# ArsR-family regulator minibinder: what each mutation does at the interface

The target is a transcriptional regulator of the ArsR family from Pseudomonadota, a family of DNA-binding proteins. The binder is a 72-residue, three-helix minibinder. What appears here as an effect on binding is a computed prediction, and the structures are computed models too; nothing has been measured, and whether any of these designs really binds is unknown.

Target sequence: MPNADDPLSTIFAALADPTRRAILARLSESDAPVSELARPFDISAPAISRHLRVLADAGLIEREINARWRICHLRPGALRDAHGWLETYRQLWEGNLDRLVAFVEQTESETAVTHRKKGTKS

Starting design: SIAAIVAQFAALLAVQELIDRIFPPSPEERRERRRRNEGRIRRMERLAARFPELPPEVRAEFERLARALRRS

In the starting model, helix 1 of the binder lays a greasy face on the target. I2 and I5 sit by the target's V104 and L100, F9 and L13 by W93, and L18, I22 and F23 fill a hydrophobic patch that includes L24, A25, L74 and L79. Q16 hydrogen-bonds to the target's R90. Helix 2 brings arginines to a row of target acids: R36 pairs with E94, R40 with E94 and D98, and R43 with E105, while L47 rests on V104 and E105. F51 in the following loop touches E108, and helix 3 adds F62 on V104 and L65 on L97.

Each variant below is compared with the incumbent, the best design so far. A variant takes over only if it is predicted to be better.

## 1. Q16E and R43K

This variant pairs a helix 1 mutation, Q16E, with a helix 2 mutation, R43K. The pair is strongly disfavored by the calculation, and the incumbent stays. In the incumbent, Q16 hydrogen-bonds to the target's R90, while R43 packs on V101 and forms a salt bridge with E105. The model cannot place the variant reliably, so its new contacts are unknown. On charge alone, E16 could still pair with R90 and K43 with E105, so simple electrostatics does not explain the drop, and the two mutations cannot be told apart here.

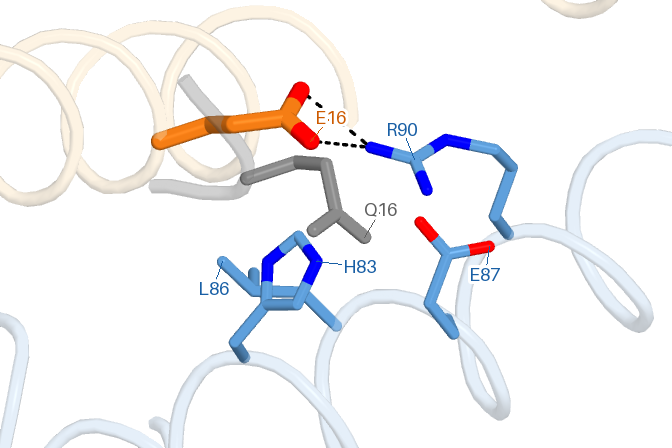
Close-up of Q16E, old side chain in gray and new one in orange, with the target's H83, L86, E87 and R90 in blue. Only one of the repeated predictions is pictured each time, with dashes for its possible hydrogen bonds; the text counts only contacts that most of the models share.

## 2. R36Q

R36Q removes a positive charge from helix 2. Predicted affinity decreases by a large margin, so the starting design remains the incumbent. R36 forms a salt bridge with the target's E94, although it also lies near the like-charged R90. No reliable pose is available for the variant. The likely reason for the loss is that neutral glutamine cannot form a salt bridge with E94; relief from R90 does not appear to compensate.

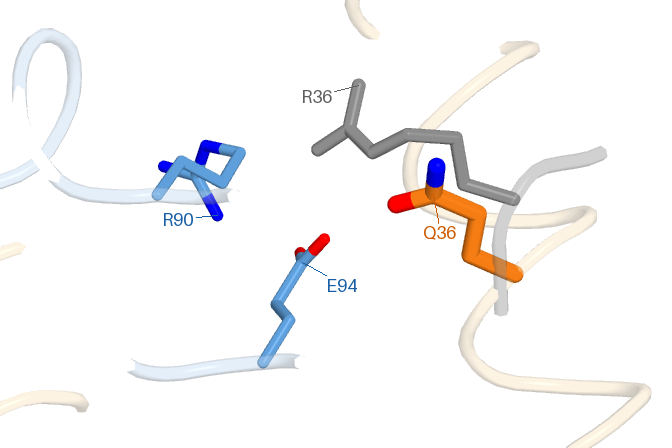
Close-up of R36Q, laid onto the earlier design's pose, with the target's R90 and E94.

## 3. F62Y

On helix 3, F62Y adds a hydroxyl group to an aromatic ring. The calculation strongly disfavors it, and it is not carried forward. Y62 still packs on the target's V104, just as F62 does, and L69 even gains a contact with L97. One possible reason is the cost of placing a polar group in a greasy setting, but the contacts themselves do not account for so large a drop.

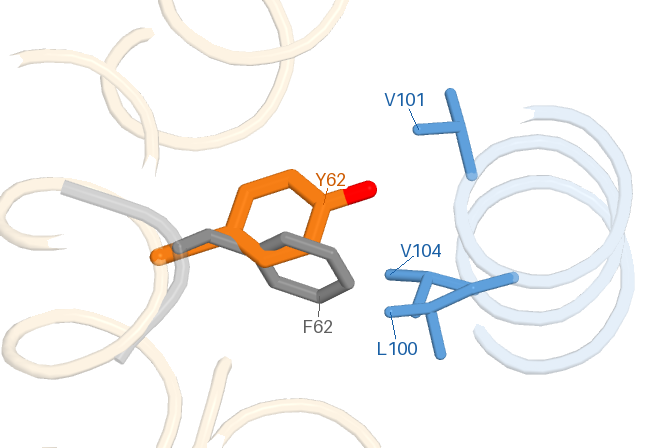
Close-up of F62Y with the target's L100, V101 and V104.

## 4. L18V and F23Y

Here L18V trims a helix 1 side chain and F23Y adds a hydroxyl in the loop after it. Predicted affinity is essentially unchanged, and the incumbent is kept. V18 keeps its contact with the target's L24 but loses R21 and A25. Y23 still packs on L79 and R80, and now hydrogen-bonds to the backbone of P76. The smaller valine's lost contacts may be offset by the tyrosine's new bond, though the paired test cannot show this.

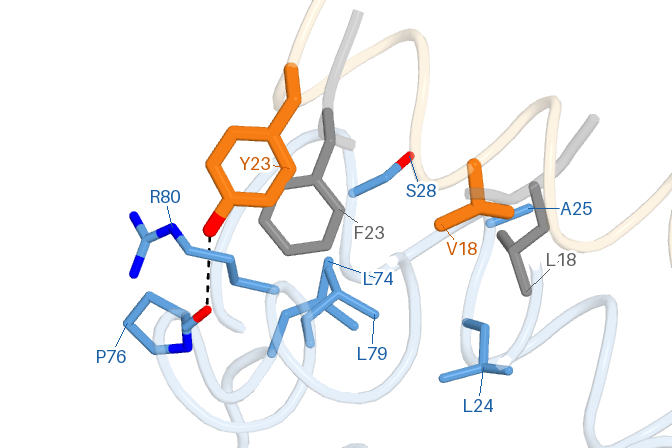
Close-up of L18V and F23Y with the target's L24, A25, S28, L74, P76, L79 and R80.

## 5. R40K

R40K swaps one positively charged side chain for another in the middle of helix 2. Predicted affinity is far lower than the incumbent's, which stays in place. R40 packs on the target's E94 and L97 and forms salt bridges with both E94 and D98. The variant has no dependable pose, so the fate of those contacts is unknown. Since lysine keeps the charge, the result suggests that charge alone is not enough here; arginine's larger, flatter head group may suit a site with two acids better.

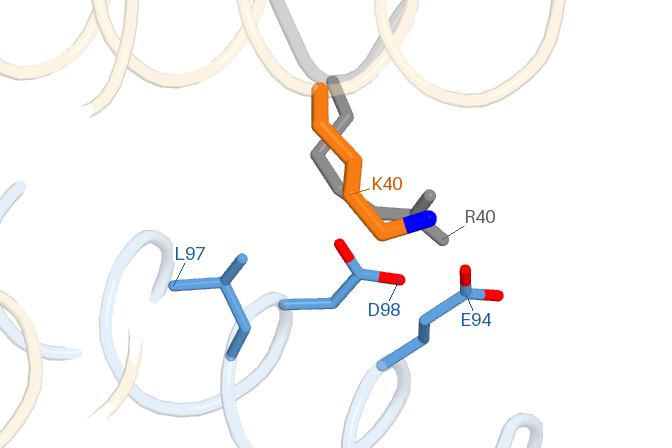
Close-up of R40K, laid onto the earlier design's pose, with the target's E94, L97 and D98.

## 6. I5V

I5V shortens a hydrophobic side chain near the start of helix 1. The calculation sees no real difference, so the incumbent does not change. Both I5 and V5 pack on the target's L100, and L12 gains a contact with L86. Valine is smaller but just as greasy, which probably explains why the swap is tolerated.

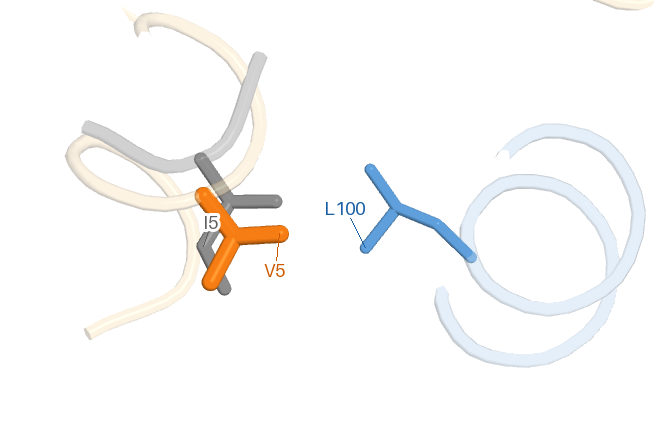
Close-up of I5V with the target's L100.

## 7. F51L

In the loop after helix 2, F51L replaces an aromatic ring with a smaller aliphatic side chain. Predicted affinity stays about level, and the incumbent is retained. F51 rests on the target's E108, whereas L51 makes no lasting contact with the target. An aromatic ring against a charged residue may contribute little in this pose, which would fit the flat result.

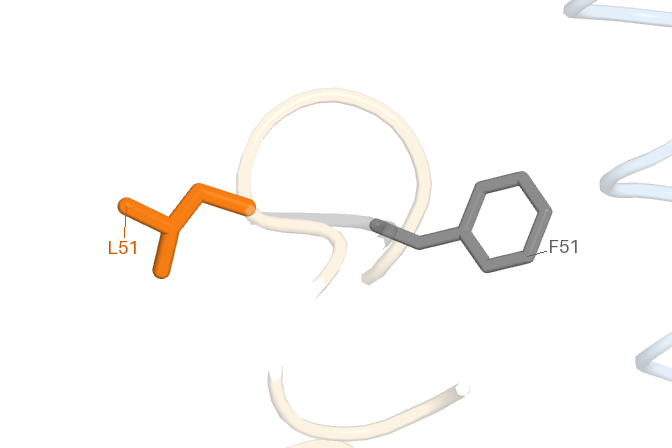
Close-up of F51L, with the old binder laid onto the new pose and no target residue close enough to be drawn.

## 8. F9Q and V15I

Two helix 1 mutations arrive together: F9Q turns a large aromatic into a polar side chain, and V15I enlarges an aliphatic one. The pair is favored by the calculation and becomes the new incumbent. Q9 keeps L97 of the target but gives up W93 and N96. I15 holds on to L15 and adds F12, as its extra bulk would allow. Elsewhere, I2 shifts from V104 to L100, V6 also reaches L100, and R46 forms a salt bridge with E108. The gain belongs to the pair, since neither mutation is tested alone.

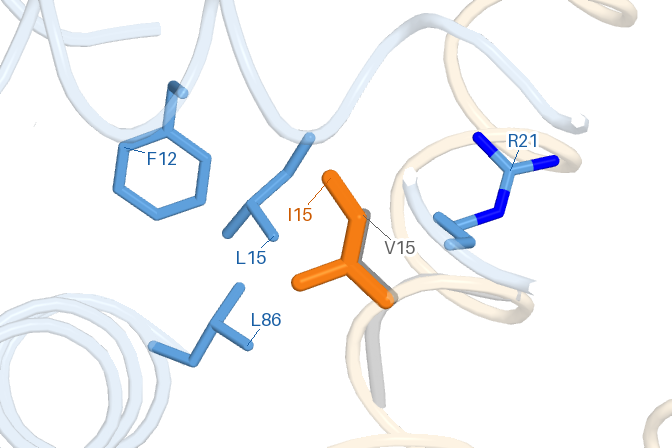
Close-up of V15I with the target's F12, L15, R21 and L86.

## 9. M44I

M44I, on helix 2, is made on the design carrying Q9 and I15. Predicted affinity increases, and I44 joins the incumbent. Both the old methionine and the new isoleucine pack on the target's V101. The side chain remains hydrophobic, which suits that neighbor, but the unchanged contact does not explain why isoleucine is preferred.

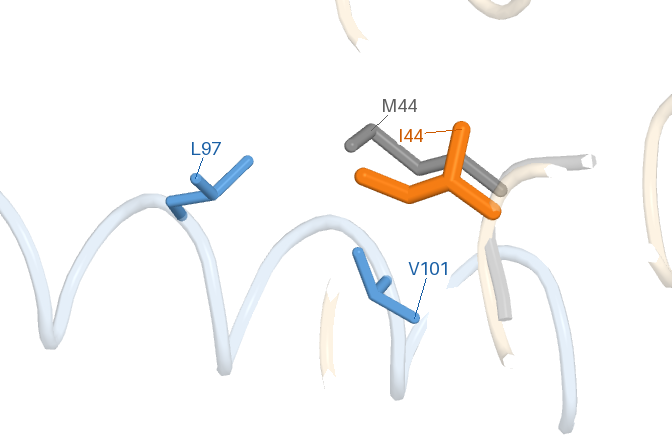
Close-up of M44I with the target's L97 and V101.

## 10. I5Q

Position 5 returns with I5Q, a polar replacement. This one is disfavored by the calculation, and the incumbent keeps I5. Q5 still touches the target's L100, but contacts farther away disappear: R46 loses its salt bridge with E108, F51 its packing on V104, and E53 its packing on T111. A polar side chain against a leucine is a plausible cost, especially as the greasy I5V was neutral on the earlier incumbent.

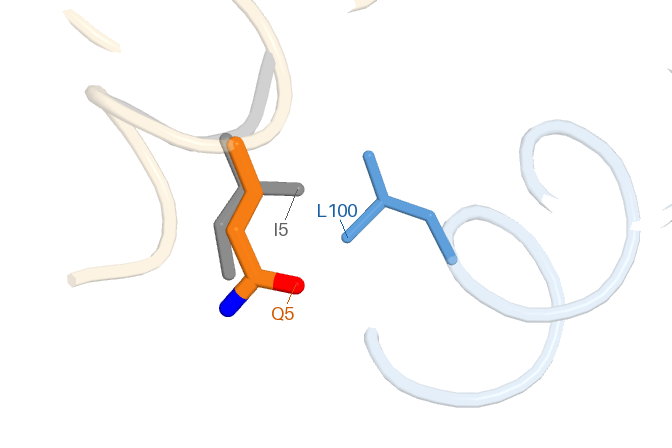
Close-up of I5Q with the target's L100.

## 11. I22S

I22S puts a small, polar side chain near the end of helix 1. Its predicted affinity is lower than the incumbent's, and I22 is kept. I22 packs on S28, L74 and L79 of the target; S22 only grazes the two leucines. R21 picks up S28, while R33 loses its salt bridge with E87 and R40 its packing on E94. Serine is probably too short and too polar to fill this hydrophobic patch.

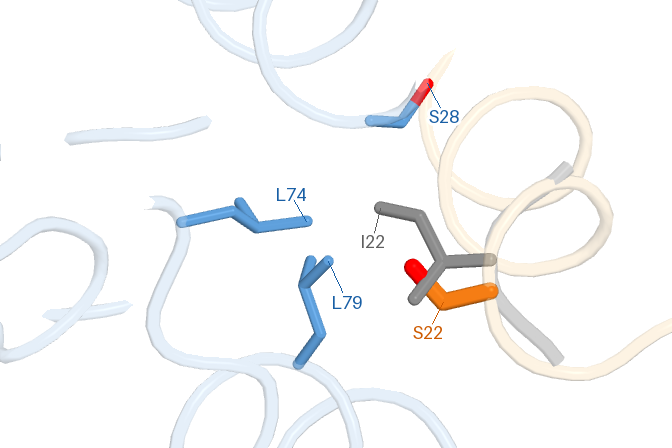
Close-up of I22S with the target's S28, L74 and L79.

## 12. L47K

L47K places a positive charge on helix 2, close to target acids. The calculation strongly disfavors it, leaving the incumbent as it was. L47 packs on the target's V104 and E105. K47 gives up both contacts and forms a salt bridge with E108 instead, while F51 loses V104 and E53 loses T111. The new charge pair apparently does not repay the lost hydrophobic contact.

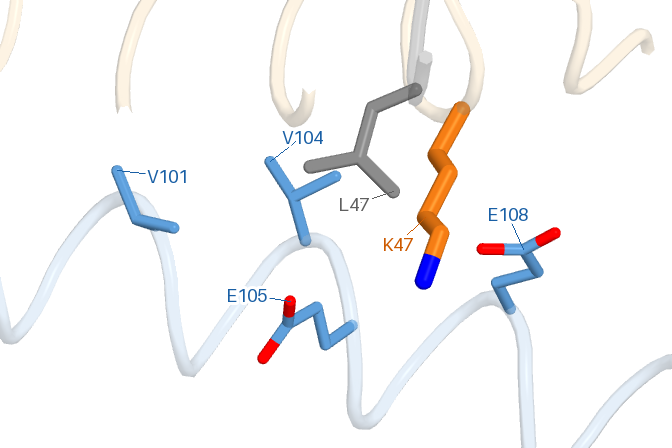
Close-up of L47K with the target's V101, V104, E105 and E108.

## 13. L47M

The same position now gets a hydrophobic substitute, L47M. Predicted affinity decreases, though less sharply than with lysine, and L47 stays. M47 keeps the packing on the target's V104 and E105. Around it, R46 loses its salt bridge with E108, and F51 trades V104 and T107 for S109. Methionine's different shape may disturb these neighbors, since greasiness and direct contacts are both preserved.

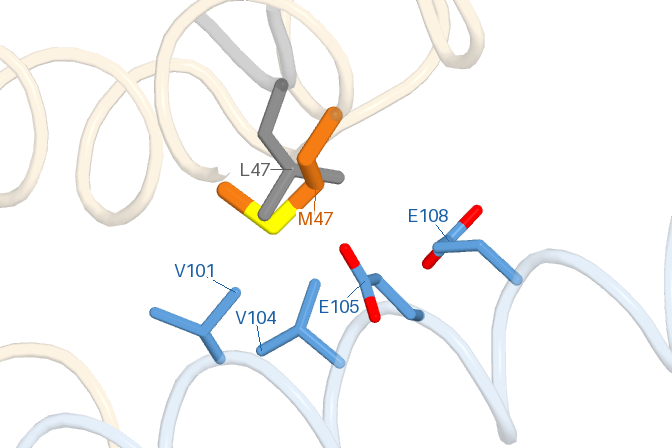
Close-up of L47M with the target's V101, V104, E105 and E108.

## 14. R43I

R43I tests position 43 by itself, exchanging a charged side chain for a hydrophobic one. Predicted affinity falls steeply, so the incumbent retains R43. I43 packs on the target's V101 and E105, but the salt bridge with E105 is gone. Contacts from R40 to E94, F51 to V104 and E53 to T111 are lost as well. An uncharged side chain beside an acid is the likeliest problem.

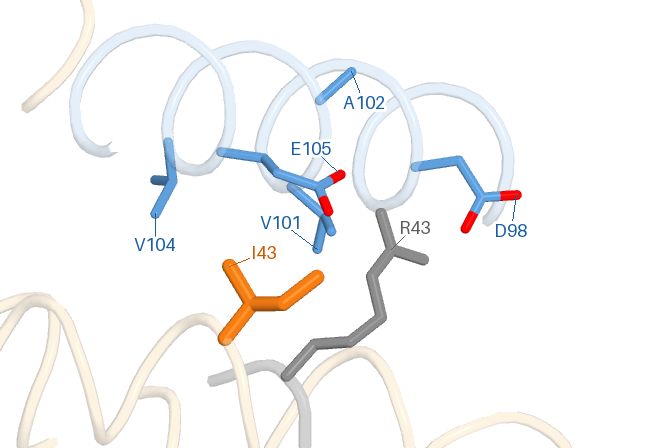
Close-up of R43I with the target's D98, V101, A102, V104 and E105.

## 15. R36K

R36K revisits position 36 and this time preserves the positive charge. It is disfavored by the calculation, if less severely than R36Q was against the earlier incumbent, and R36 remains. R36 forms a salt bridge with the target's E94, but K36 makes only marginal contact with that residue, and R40 loses its packing on E94. Lysine has the right charge, yet seems a poorer partner for E94 than arginine.

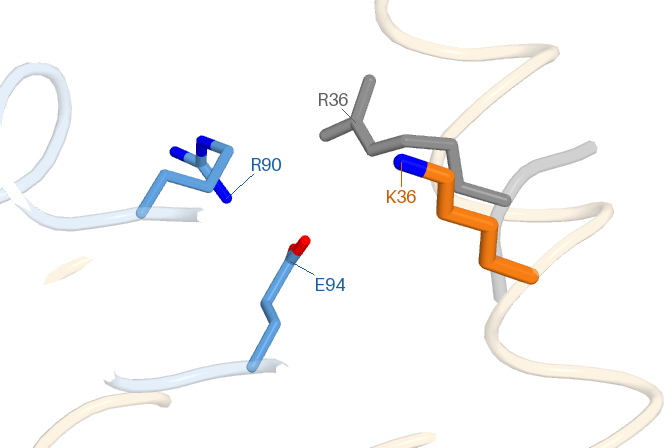
Close-up of R36K with the target's R90 and E94.

## 16. L13Y

L13Y brings a larger, aromatic side chain to the middle of helix 1. The calculation favors it, and the variant becomes the incumbent. L13 packs only on the target's W93. Y13 keeps that contact, adds E94 and L97, and hydrogen-bonds to E94, while Q9 gains a hydrogen bond to the backbone of W93. Tyrosine probably suits this spot because it offers both a ring for the greasy neighbors and a hydroxyl for the acid.

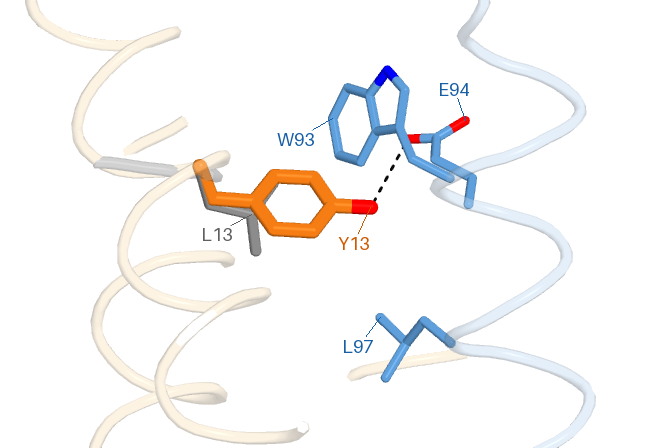
Close-up of L13Y with the target's W93, E94 and L97.

## 17. R46K

R46K is another exchange of arginine for lysine on helix 2. Predicted affinity is lower than the incumbent's, and R46 is retained. The salt bridge from R46 to the target's E108 vanishes, and K46 settles on no target residue. Q9 also loses its hydrogen bond to the W93 backbone, and F51 its contact with V104. As at position 36, keeping the charge does not keep the contact.

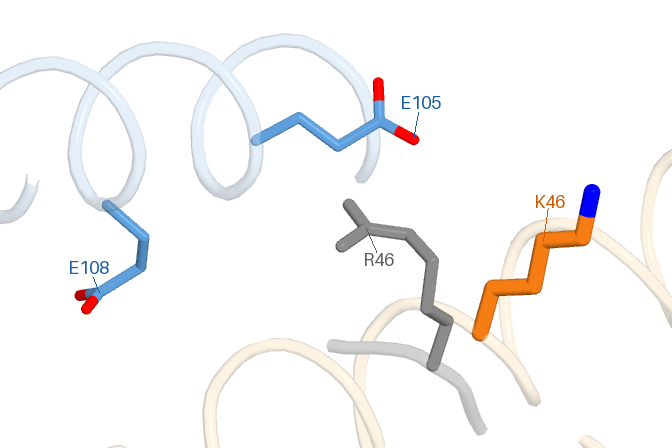
Close-up of R46K with the target's E105 and E108.

## The best design

The overall best is the incumbent from L13Y. It carries F9Q, V15I, M44I and L13Y, and its predicted affinity is far higher than that of the starting design. The model is confident about its interface, which is still not evidence of real binding.

Final design: SIAAIVAQQAALYAIQELIDRIFPPSPEERRERRRRNEGRIRRIERLAARFPELPPEVRAEFERLARALRRS

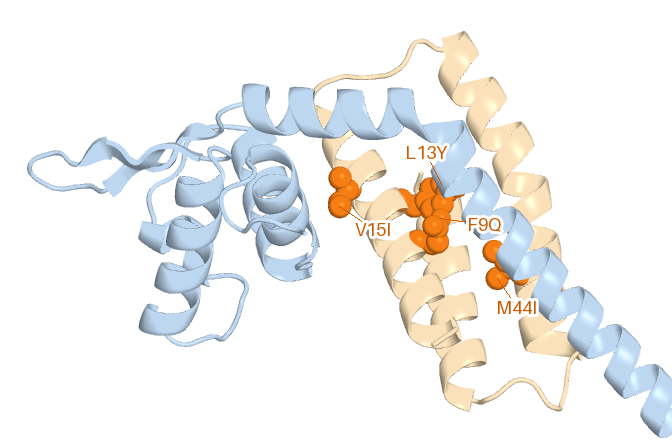
The whole final complex, with the target in pale blue, the binder in pale orange and the side chains that differ from the start as orange spheres.

## What this target wants from a binder

The predictions favor a greasy helix 1 against the target's hydrophobic surface. Position 5 accepts isoleucine or valine over L100 but not glutamine, and position 22 needs more hydrophobic bulk than serine offers near L74 and L79. Position 13 favors tyrosine, which can serve W93, L97 and E94 together. Glutamine at 9 and isoleucine at 15 are favored as a pair, with their separate shares unknown.

Helix 2 should present arginines to the target's acids: R36 to E94, R40 to E94 and D98, R43 to E105, and R46 to E108. Lysine is predicted to be worse at 36, 40 and 46; at 43 it was tried only alongside Q16E, so its own effect is unresolved, but losing the charge there is costly. Between these arginines, isoleucine is favored at 44 and leucine at 47, where both lysine and methionine are predicted to lose affinity.

On helix 3, phenylalanine at 62 is preferred to tyrosine near V104. The predictions advise against putting polar groups into the greasy contacts without a clear partner, and against treating lysine as a stand-in for arginine. They also show that a new salt bridge need not make up for lost hydrophobic packing.